# Side-chain swaps in an antibody against a bacterial lipoyl-binding domain

A lysine reached out from a strand of our target, a bacterial lipoyl-binding domain-containing protein, and met a glutamate on an antibody Fv. Keep that pair in mind as a landmark. Every structure and binding outcome here came from computation, and none was measured.

The target: MSEEIKAHITGVVFQIPTKKGDKVGAGDPVIVLESMKMEIPVEAPRAGVVREIRVQEGQTVQEGDTVAVLD

The starting antibody: VH: EVQLVQSGAEVKKPGESLKISCKGSGYSINDRLVGWVRQMPGKGLEWMGYIDPSLSYARYSEKFKVQVTISADKSISTAYLQWSSLKASDTAMYYCARNLGVLNPGVDKHVWGQGTLVTVSS VL: DIVMTQTPLSLSVTPGQPASISCRSSQSLFVSVGVYALHWYLQKPGQSPQLLIYEASNRFSGVPDRFSGSGSGTDFTLKISRVEAEDVGVYYCMQAFQLPLTFGQGTKVEIK

Modelled complex:
């Protein structure tokens, strides 16, 4: 069961603490955005394995953009 | 060696505010999630929410989202659970726990605080 | 929300006899092959809960090997091969698959 993880705000990718194949739990940060000088995590909605990361550090994303895919 | 030490028992009246604490000892809480769990008298365990102290970011169970505030002070390795206006139905034991909900807690220290009994009576 | 249902809710055991506790989730807790987001806790009388089993089948550090966990998907079991007096208390399963985290109702284990 794949699930797309989407940015809930517009921001710049500050950090990517996960990589393909990583096991994550519900609420774990998958990427961290910077918005309005705040670091805001985009969290895993459930436990799973990261299938892919679709963004790079420094990239601007908009609210609703898929940043990762979870298996 | 790693411990979570909670503030002492509280006896309050409805409408009063309250802030209880959960302090990390022997290790910093700042690099792991701290969760809060309610246990009403004679009842089971209920997850209330957690805070990521490193990001100062809290997430709440929908049931508790408007009833409490979860916060942290990284400088003293302390997490907080706070009510602006207590109700008698808030009478319960409240626990904090490190790494609650972590998928693999066996590789990291998983520890609960000793609990804080909150009694709210008119 | 994922509902966690434990059976039995109460269990009276003769010392040295086995005990078995069932936990069923309202949806699958499957993460990956061999990994399920299901944990077991014991709350001894007057104490905070303590972790026993994580990811359905792994014993937490310091937990005696008489405790074992098994199961997959939606059906999970905690077994105590020989119950000792120190094992009394309330056992909870908890799912860590999605927020909100949810616990079973608890199973009170006591000695006959």
């Amino acid at each position: 069961m794949s699930e797309e993880i989407k940015a809930h705000i517009t921001g710049v990718v500050f950090q990517i603490p996960t990589k393909k194949g990583d096991k994550v739990g519900a609420g774990d940060p998958v990427i961290v955005l910077e918005s309005m000088k705040m670091e805001i995590p985009v969290e895993a909605p459930r436990a799973g394995v990261v299938r892919e990361i679709r963004v790079q550090e420094g990239q601007t994303v908009q609210e609703g953009d898929t940043v990762a895919v979870l298996d | 060696e790693v411990q979570l030490v909670q503030s002492g028992a509280e006896v309050k009246k409805p409408g009063e505010s309250l802030k209880i604490s959960c302090k990390g000892s022997g290790y910093s809480i700042n690099d792991r999630l701290v969760g809060w769990v309610r246990q009403m008298p004679g009842k089971g365990l209920e997850w209330m929410g957690y805070i990521d102290p490193s990001l100062s970011y809290a997430r709440y169970s929908e049931k508790f989202k408007v009833q409490v505030t979860i916060s942290a002070d990284k400088s003293i390795s302390t997490a907080y659970l706070q009510w602006s206006s207590l109700k008698a139905s808030d009478t319960a034991m409240y626990y904090c726990a490190r790494n609650l909900g972590v998928l693999n807690p066996g590789v990291d220290k998983h520890v609960w605080g000793q609990g804080t009994l909150v009694t709210v009576s008119s | 929300d994922i509902v966690m249902t434990q059976t039995p809710l109460s269990l009276s055991v003769t010392p040295g006899q086995p005990a078995s506790i069932s936990c069923r989730s309202s949806q699958s807790l499957f993460v990956s092959v061999g990994v399920y987001a299901l944990h077991w806790y014991l709350q001894k009388p007057g104490q905070s809960p303590q972790l026993l089993i994580y990811e359905a089948s792994n014993r937490f550090s310091g937990v005696p090997d008489r405790f074992s966990g098994s199961g997959s998907g939606t059906d999970f079991t905690l077994k105590i091969s020989r119950v000792e007096a120190e094992d009394v208390g309330v056992y909870y399963c908890m799912q860590a698959f999605q927020l909100p985290l949810t616990f079973g109702q608890g199973t009170k284990v006591e000695i006959k």

I'll mark antibody residues HC for heavy chain and LC for light chain; unmarked residues belong to the target. Numbering runs sequentially along each chain, without an antibody scheme.

Our lysine, Lys23, formed its salt bridge with LC Glu55. The antibody's CDR-H2 lay against the target strand bearing Pro41 and Glu43, while its light chain covered Ala26 and the stretch from Arg46 to Gly48. Each variant was compared with the working design, meaning the best so far.

## Phenylalanine in place of LC Ser32

The variant with phenylalanine in place of LC Ser32 was a far weaker predicted binder than the working design. This CDR-L1 serine had only grazed Val49. An aromatic ring may have been too bulky there, but the variant could not be placed reliably on the target, so that remained a guess.

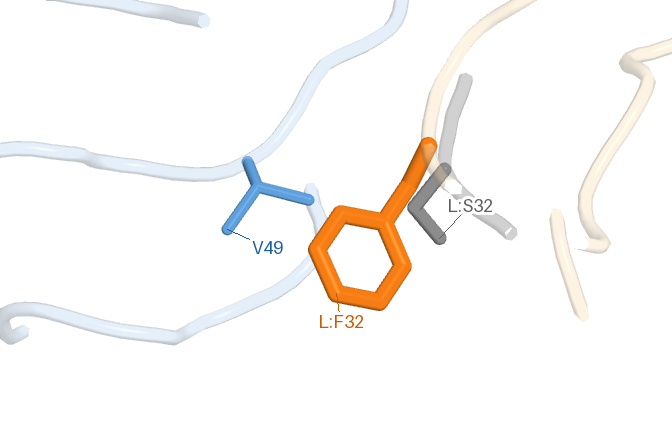
Phenylalanine (orange) in place of LC Ser32 (gray), with target Val49 in blue. Each close-up shows one of several predicted models, with close polar atoms joined by dashes; only those that persist from model to model count as bonds in the text.

## Glycine in place of LC Ala96

Glycine in place of LC Ala96, within CDR-L3, strongly disfavored predicted binding. The alanine had brushed Ala26 and Ala47, and the variant gave no trustworthy bound arrangement. Glycine frees the backbone, so it perhaps loosened the loop.

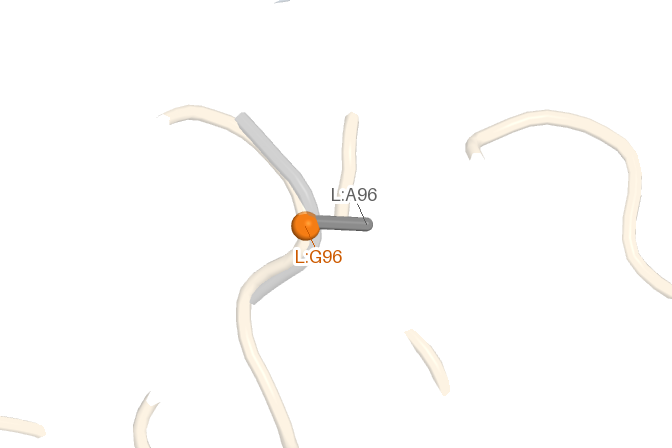
Glycine in place of LC Ala96, with the variant laid onto the working design's pose.

## Aspartate in place of HC Asn104

For modelled binding, aspartate in place of HC Asn104 was beneficial. The CDR-H3 asparagine had no lasting target contact, whereas aspartate just reached Lys23. Opposite charges attract even without close packing, which may explain the gain. This swap entered the working design.

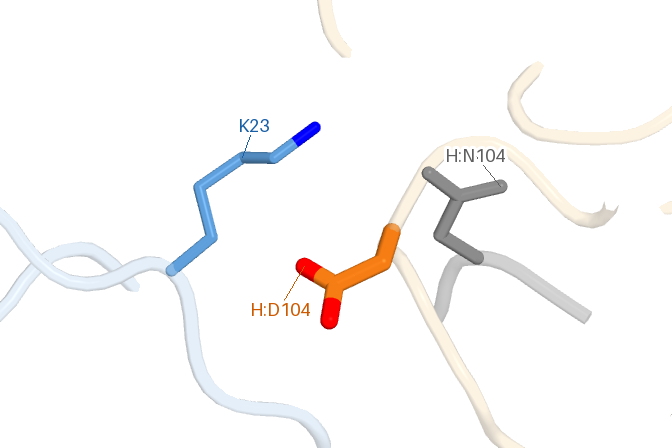
Aspartate in place of HC Asn104, with target Lys23.

## Asparagine in place of HC Gly101

With asparagine in place of HC Gly101, the antibody's predicted hold was far stronger. Glycine had merely skimmed Gly25. Asparagine reached from CDR-H3 to hydrogen-bond with Asp28 and the backbone of Ala26. Satisfying these polar groups on the target loop apparently outweighed the loss of HC Leu103's contact with Gly25. This swap was carried forward too.

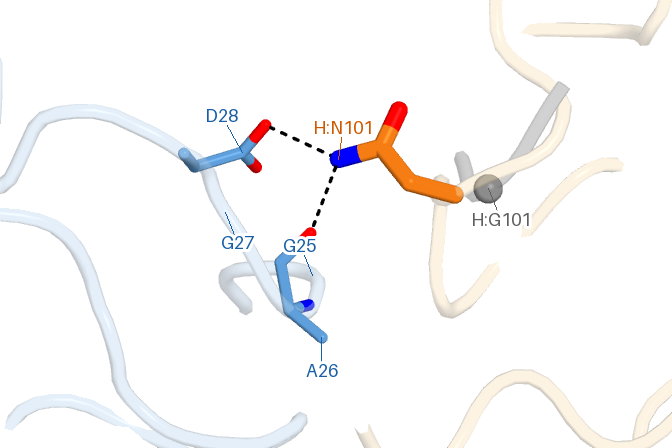
Asparagine in place of HC Gly101, with target Gly25, Ala26, Gly27 and Asp28.

## Phenylalanine in place of LC Ala96

With phenylalanine in place of LC Ala96, computed binding went down. The ring touched Ala26 and Ala47 as lightly as alanine had. Meanwhile, HC Leu103 left Ala47, and LC Glu55 lost its salt bridge to Lys23. The added bulk probably disturbed its neighbors while contributing little itself.

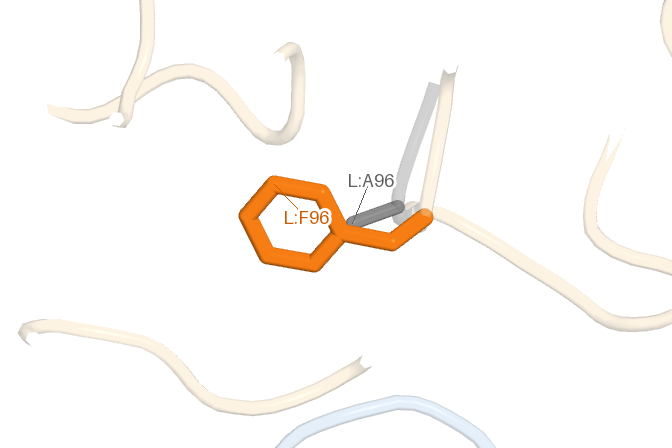
Phenylalanine in place of LC Ala96.

## Aspartate in place of HC Asn101

Relative to the working design, aspartate in place of HC Asn101 seemed to disfavor complex formation in the model. The hydrogen bonds to Ala26 and Asp28 disappeared, as did HC Leu103's packing against Ala47. Aspartate has asparagine's shape but lacks its donor group, and its negative charge sat near Asp28, where repulsion was likely.

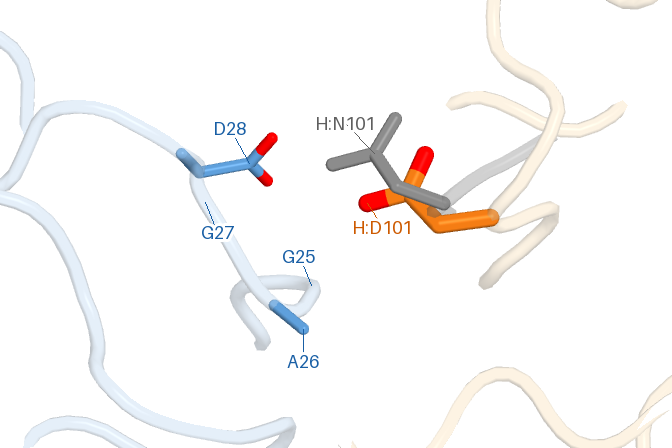
Aspartate in place of HC Asn101, with the target loop from Gly25 to Asp28.

## Glutamine in place of LC Val31

The variant with glutamine in place of LC Val31 was a weaker predicted binder. Either side chain rested against Ala47 and Gly48 from CDR-L1. HC Leu103 lost Ala47, but HC Leu33 gained Gly27, and HC Val102 gained Lys23 and Gly25. These mixed changes did not clearly explain the decline.

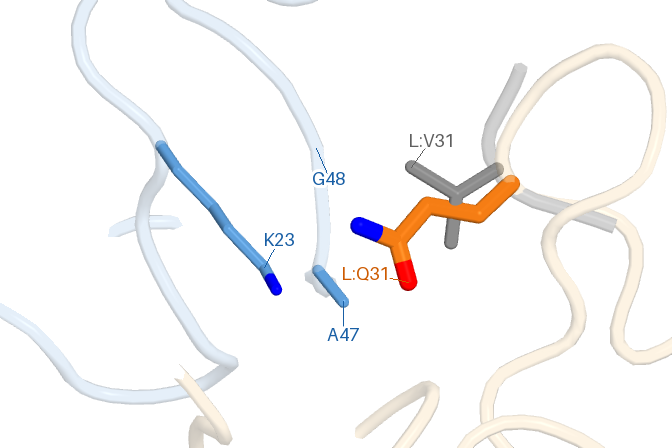
Glutamine in place of LC Val31, with target Lys23, Ala47 and Gly48.

## Isoleucine in place of HC Asn101

Isoleucine in place of HC Asn101 strongly disfavored computed binding. It leaned on Gly25, but its hydrocarbon side chain could not hydrogen-bond to Ala26 or Asp28. Elsewhere, LC Gln98 gained contact with Arg46 and HC Leu103 lost Ala47. Packing seemed a poor substitute for polar bonds at this loop.

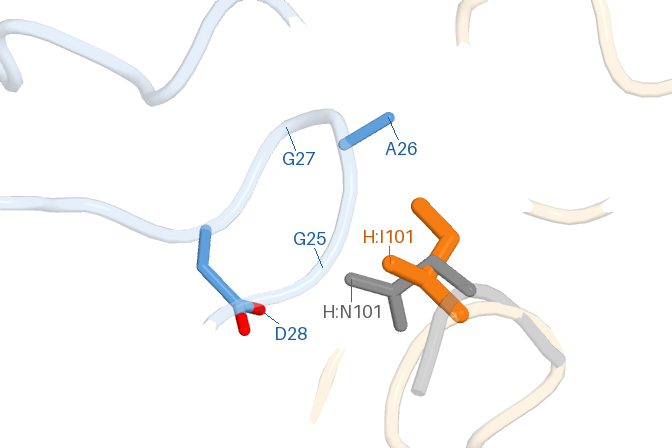
Isoleucine in place of HC Asn101, with target Gly25 through Asp28.

## Glutamine in place of LC Glu55

For predicted binding, glutamine in place of LC Glu55 was very harmful. That brings us back to our lysine. The CDR-L2 glutamate had paired with Lys23, while glutamine found no steady partner on the target. Since the side chains are similar in size, the missing charge was the likely cause.

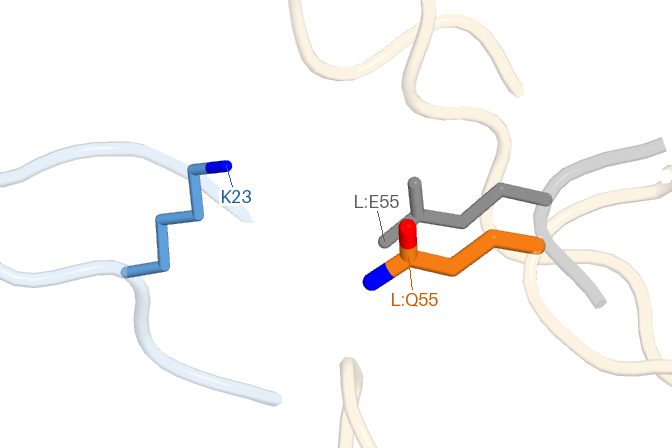
Glutamine in place of LC Glu55, with target Lys23.

## Threonine in place of HC Asp52

With threonine in place of HC Asp52, the antibody's modelled hold was essentially unchanged. The CDR-H2 aspartate had grazed Pro29; threonine made no persistent contact, although HC Leu33 settled against Gly27. Little seemed gained or lost, and the working design kept aspartate.

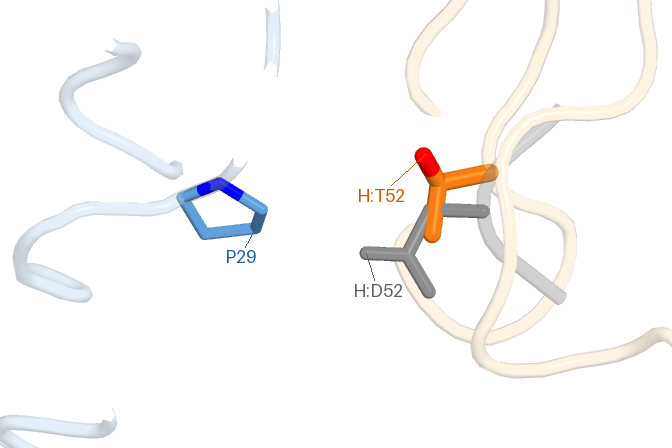
Threonine in place of HC Asp52, with target Pro29.

## Glutamate in place of HC Tyr50

When glutamate stood in place of HC Tyr50, predicted binding fell sharply. This CDR-H2 tyrosine had hydrogen-bonded to Glu43, whereas glutamate only brushed Ala26 and Gly27. HC Arg59 gained packing against Glu43, and HC Leu103 lost Ala47. Trading a donor for an acid near the target's own acid was probably the main cost.

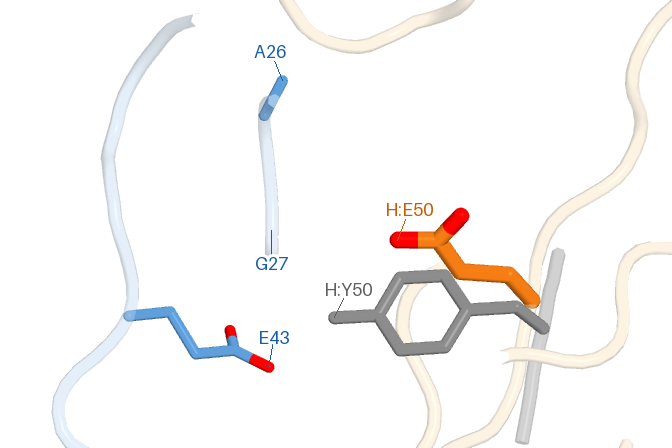
Glutamate in place of HC Tyr50, with target Ala26, Gly27 and Glu43.

## Threonine in place of HC Asn101

Compared with the working design, threonine in place of HC Asn101 seemed to strongly disfavor the modelled complex. The hydrogen bonds gave way to glancing contact with Gly25, Ala26 and Asp28, though LC Gln98 picked up Arg46. Threonine is polar, but its hydroxyl presumably fell short of where asparagine's amide had reached.

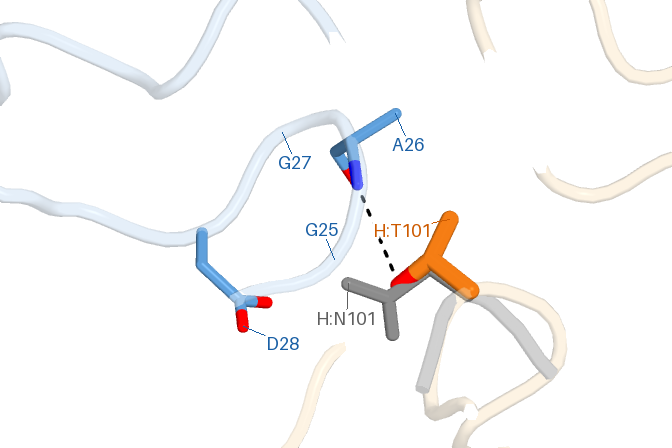
Threonine in place of HC Asn101, with target Gly25 through Asp28.

## Tryptophan in place of HC Leu55

The variant with tryptophan in place of HC Leu55 was about level with the working design in predicted binding. This CDR-H2 leucine had rested on Val32 and Pro41. Tryptophan kept those contacts and added Glu39, suggesting that leucine already covered the useful nonpolar surface. Leucine stayed.

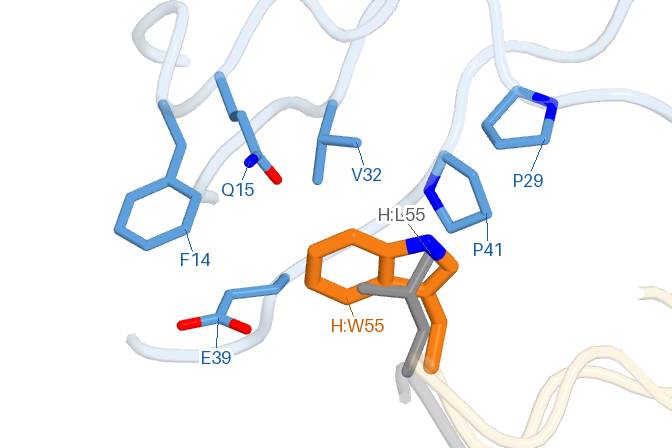
Tryptophan in place of HC Leu55, with target residues including Val32, Glu39 and Pro41.

## Valine in place of HC Leu55

Valine in place of HC Leu55 disfavored modelled binding. The shorter side chain kept Pro41 and met Glu39, but lost Val32. Leucine and tryptophan had each reached Val32, so covering that hydrophobic residue probably mattered.

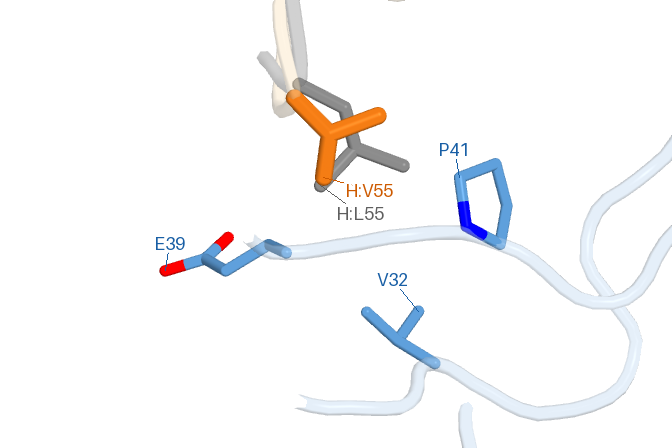
Valine in place of HC Leu55, with target Val32, Glu39 and Pro41.

## Leucine in place of HC Asp52

For computed binding, leucine in place of HC Asp52 was beneficial. Where aspartate had skimmed Pro29, leucine nestled against it, and HC Leu33 met Gly27. Threonine had also removed the charge and brought in HC Leu33, without benefit, so nonpolar packing against the proline ring was the likelier explanation. The swap joined the working design.

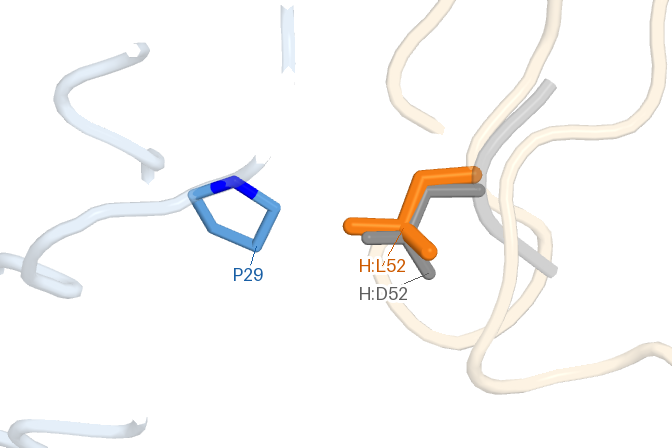
Leucine in place of HC Asp52, with target Pro29.

## Arginine in place of HC Tyr50

With arginine in place of HC Tyr50, the predicted hold stayed about the same. Tyrosine's hydrogen bond to Glu43 became a salt bridge, and arginine also hydrogen-bonded to the Gly27 backbone, while HC Leu33 lost its contact there. The gains and costs may have cancelled. Tyrosine was retained.

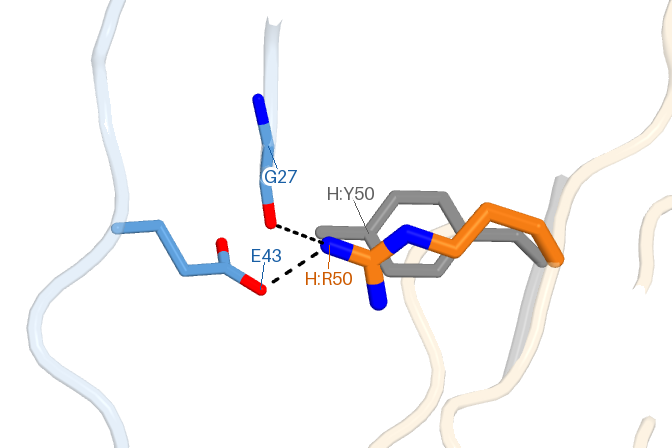
Arginine in place of HC Tyr50, with target Gly27 and Glu43.

## Valine in place of LC Phe97

With valine in place of LC Phe97, expected binding went down. The backbone hydrogen bond between this CDR-L3 position and Ala47 survived, but packing against Arg46 did not. A broad ring probably suited the long arginine side chain better than compact valine did.

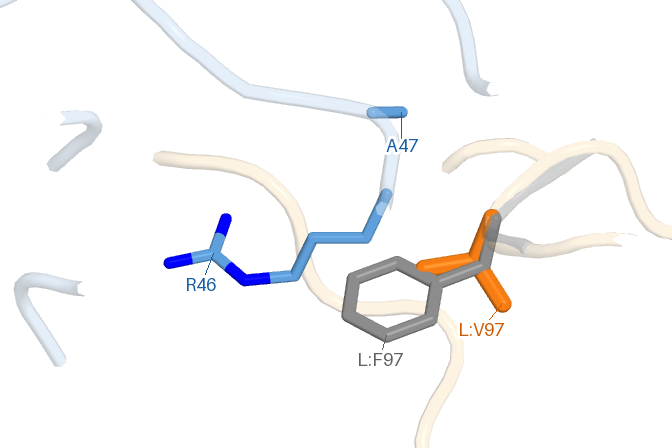
Valine in place of LC Phe97, with target Arg46 and Ala47.

## The resulting design and the target's preferences

The best design overall carried leucine in place of HC Asp52, asparagine in place of HC Gly101 and aspartate in place of HC Asn104. Its predicted binding was far better than the starting antibody's, and its interface was modelled with confidence.

Its sequence: VH: EVQLVQSGAEVKKPGESLKISCKGSGYSINDRLVGWVRQMPGKGLEWMGYILPSLSYARYSEKFKVQVTISADKSISTAYLQWSSLKASDTAMYYCARNLNVLDPGVDKHVWGQGTLVTVSS VL: DIVMTQTPLSLSVTPGQPASISCRSSQSLFVSVGVYALHWYLQKPGQSPQLLIYEASNRFSGVPDRFSGSGSGTDFTLKISRVEAEDVGVYYCMQAFQLPLTFGQGTKVEIK

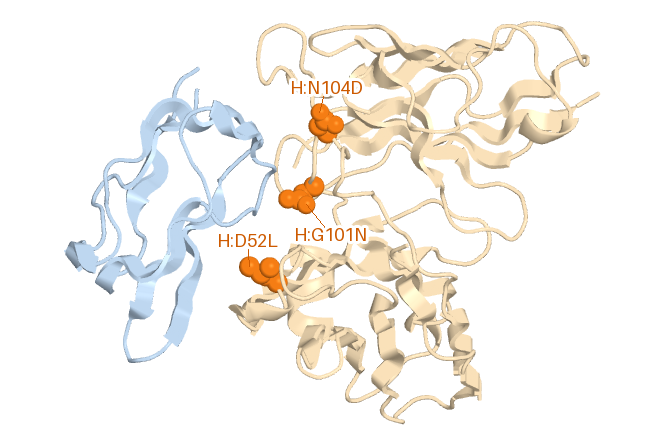
The final complex, with the target pale blue, the antibody pale orange and side chains that differ from the start as orange spheres.

So what did this target want? The predictions favored a suitable partner for its charged residues. For Lys23, that meant glutamate at LC 55, helped by aspartate at HC 104. For Asp28 and the Ala26 backbone, it meant asparagine at HC 101. For Glu43, it meant a donor such as tyrosine or arginine at HC 50, alongside HC Arg59.

Around those polar anchors, the predictions favored well-sized nonpolar side chains: leucine at HC 52 against Pro29, at least leucine's reach at HC 55 toward Val32, valine at LC 31 against Ala47 and Gly48, and phenylalanine at LC 97 against Arg46. They argued against acids facing Asp28 or Glu43, neutralizing LC Glu55, isoleucine or threonine at HC 101, a bulky ring at LC 32 or LC 96, and trimming LC Ala96 to glycine.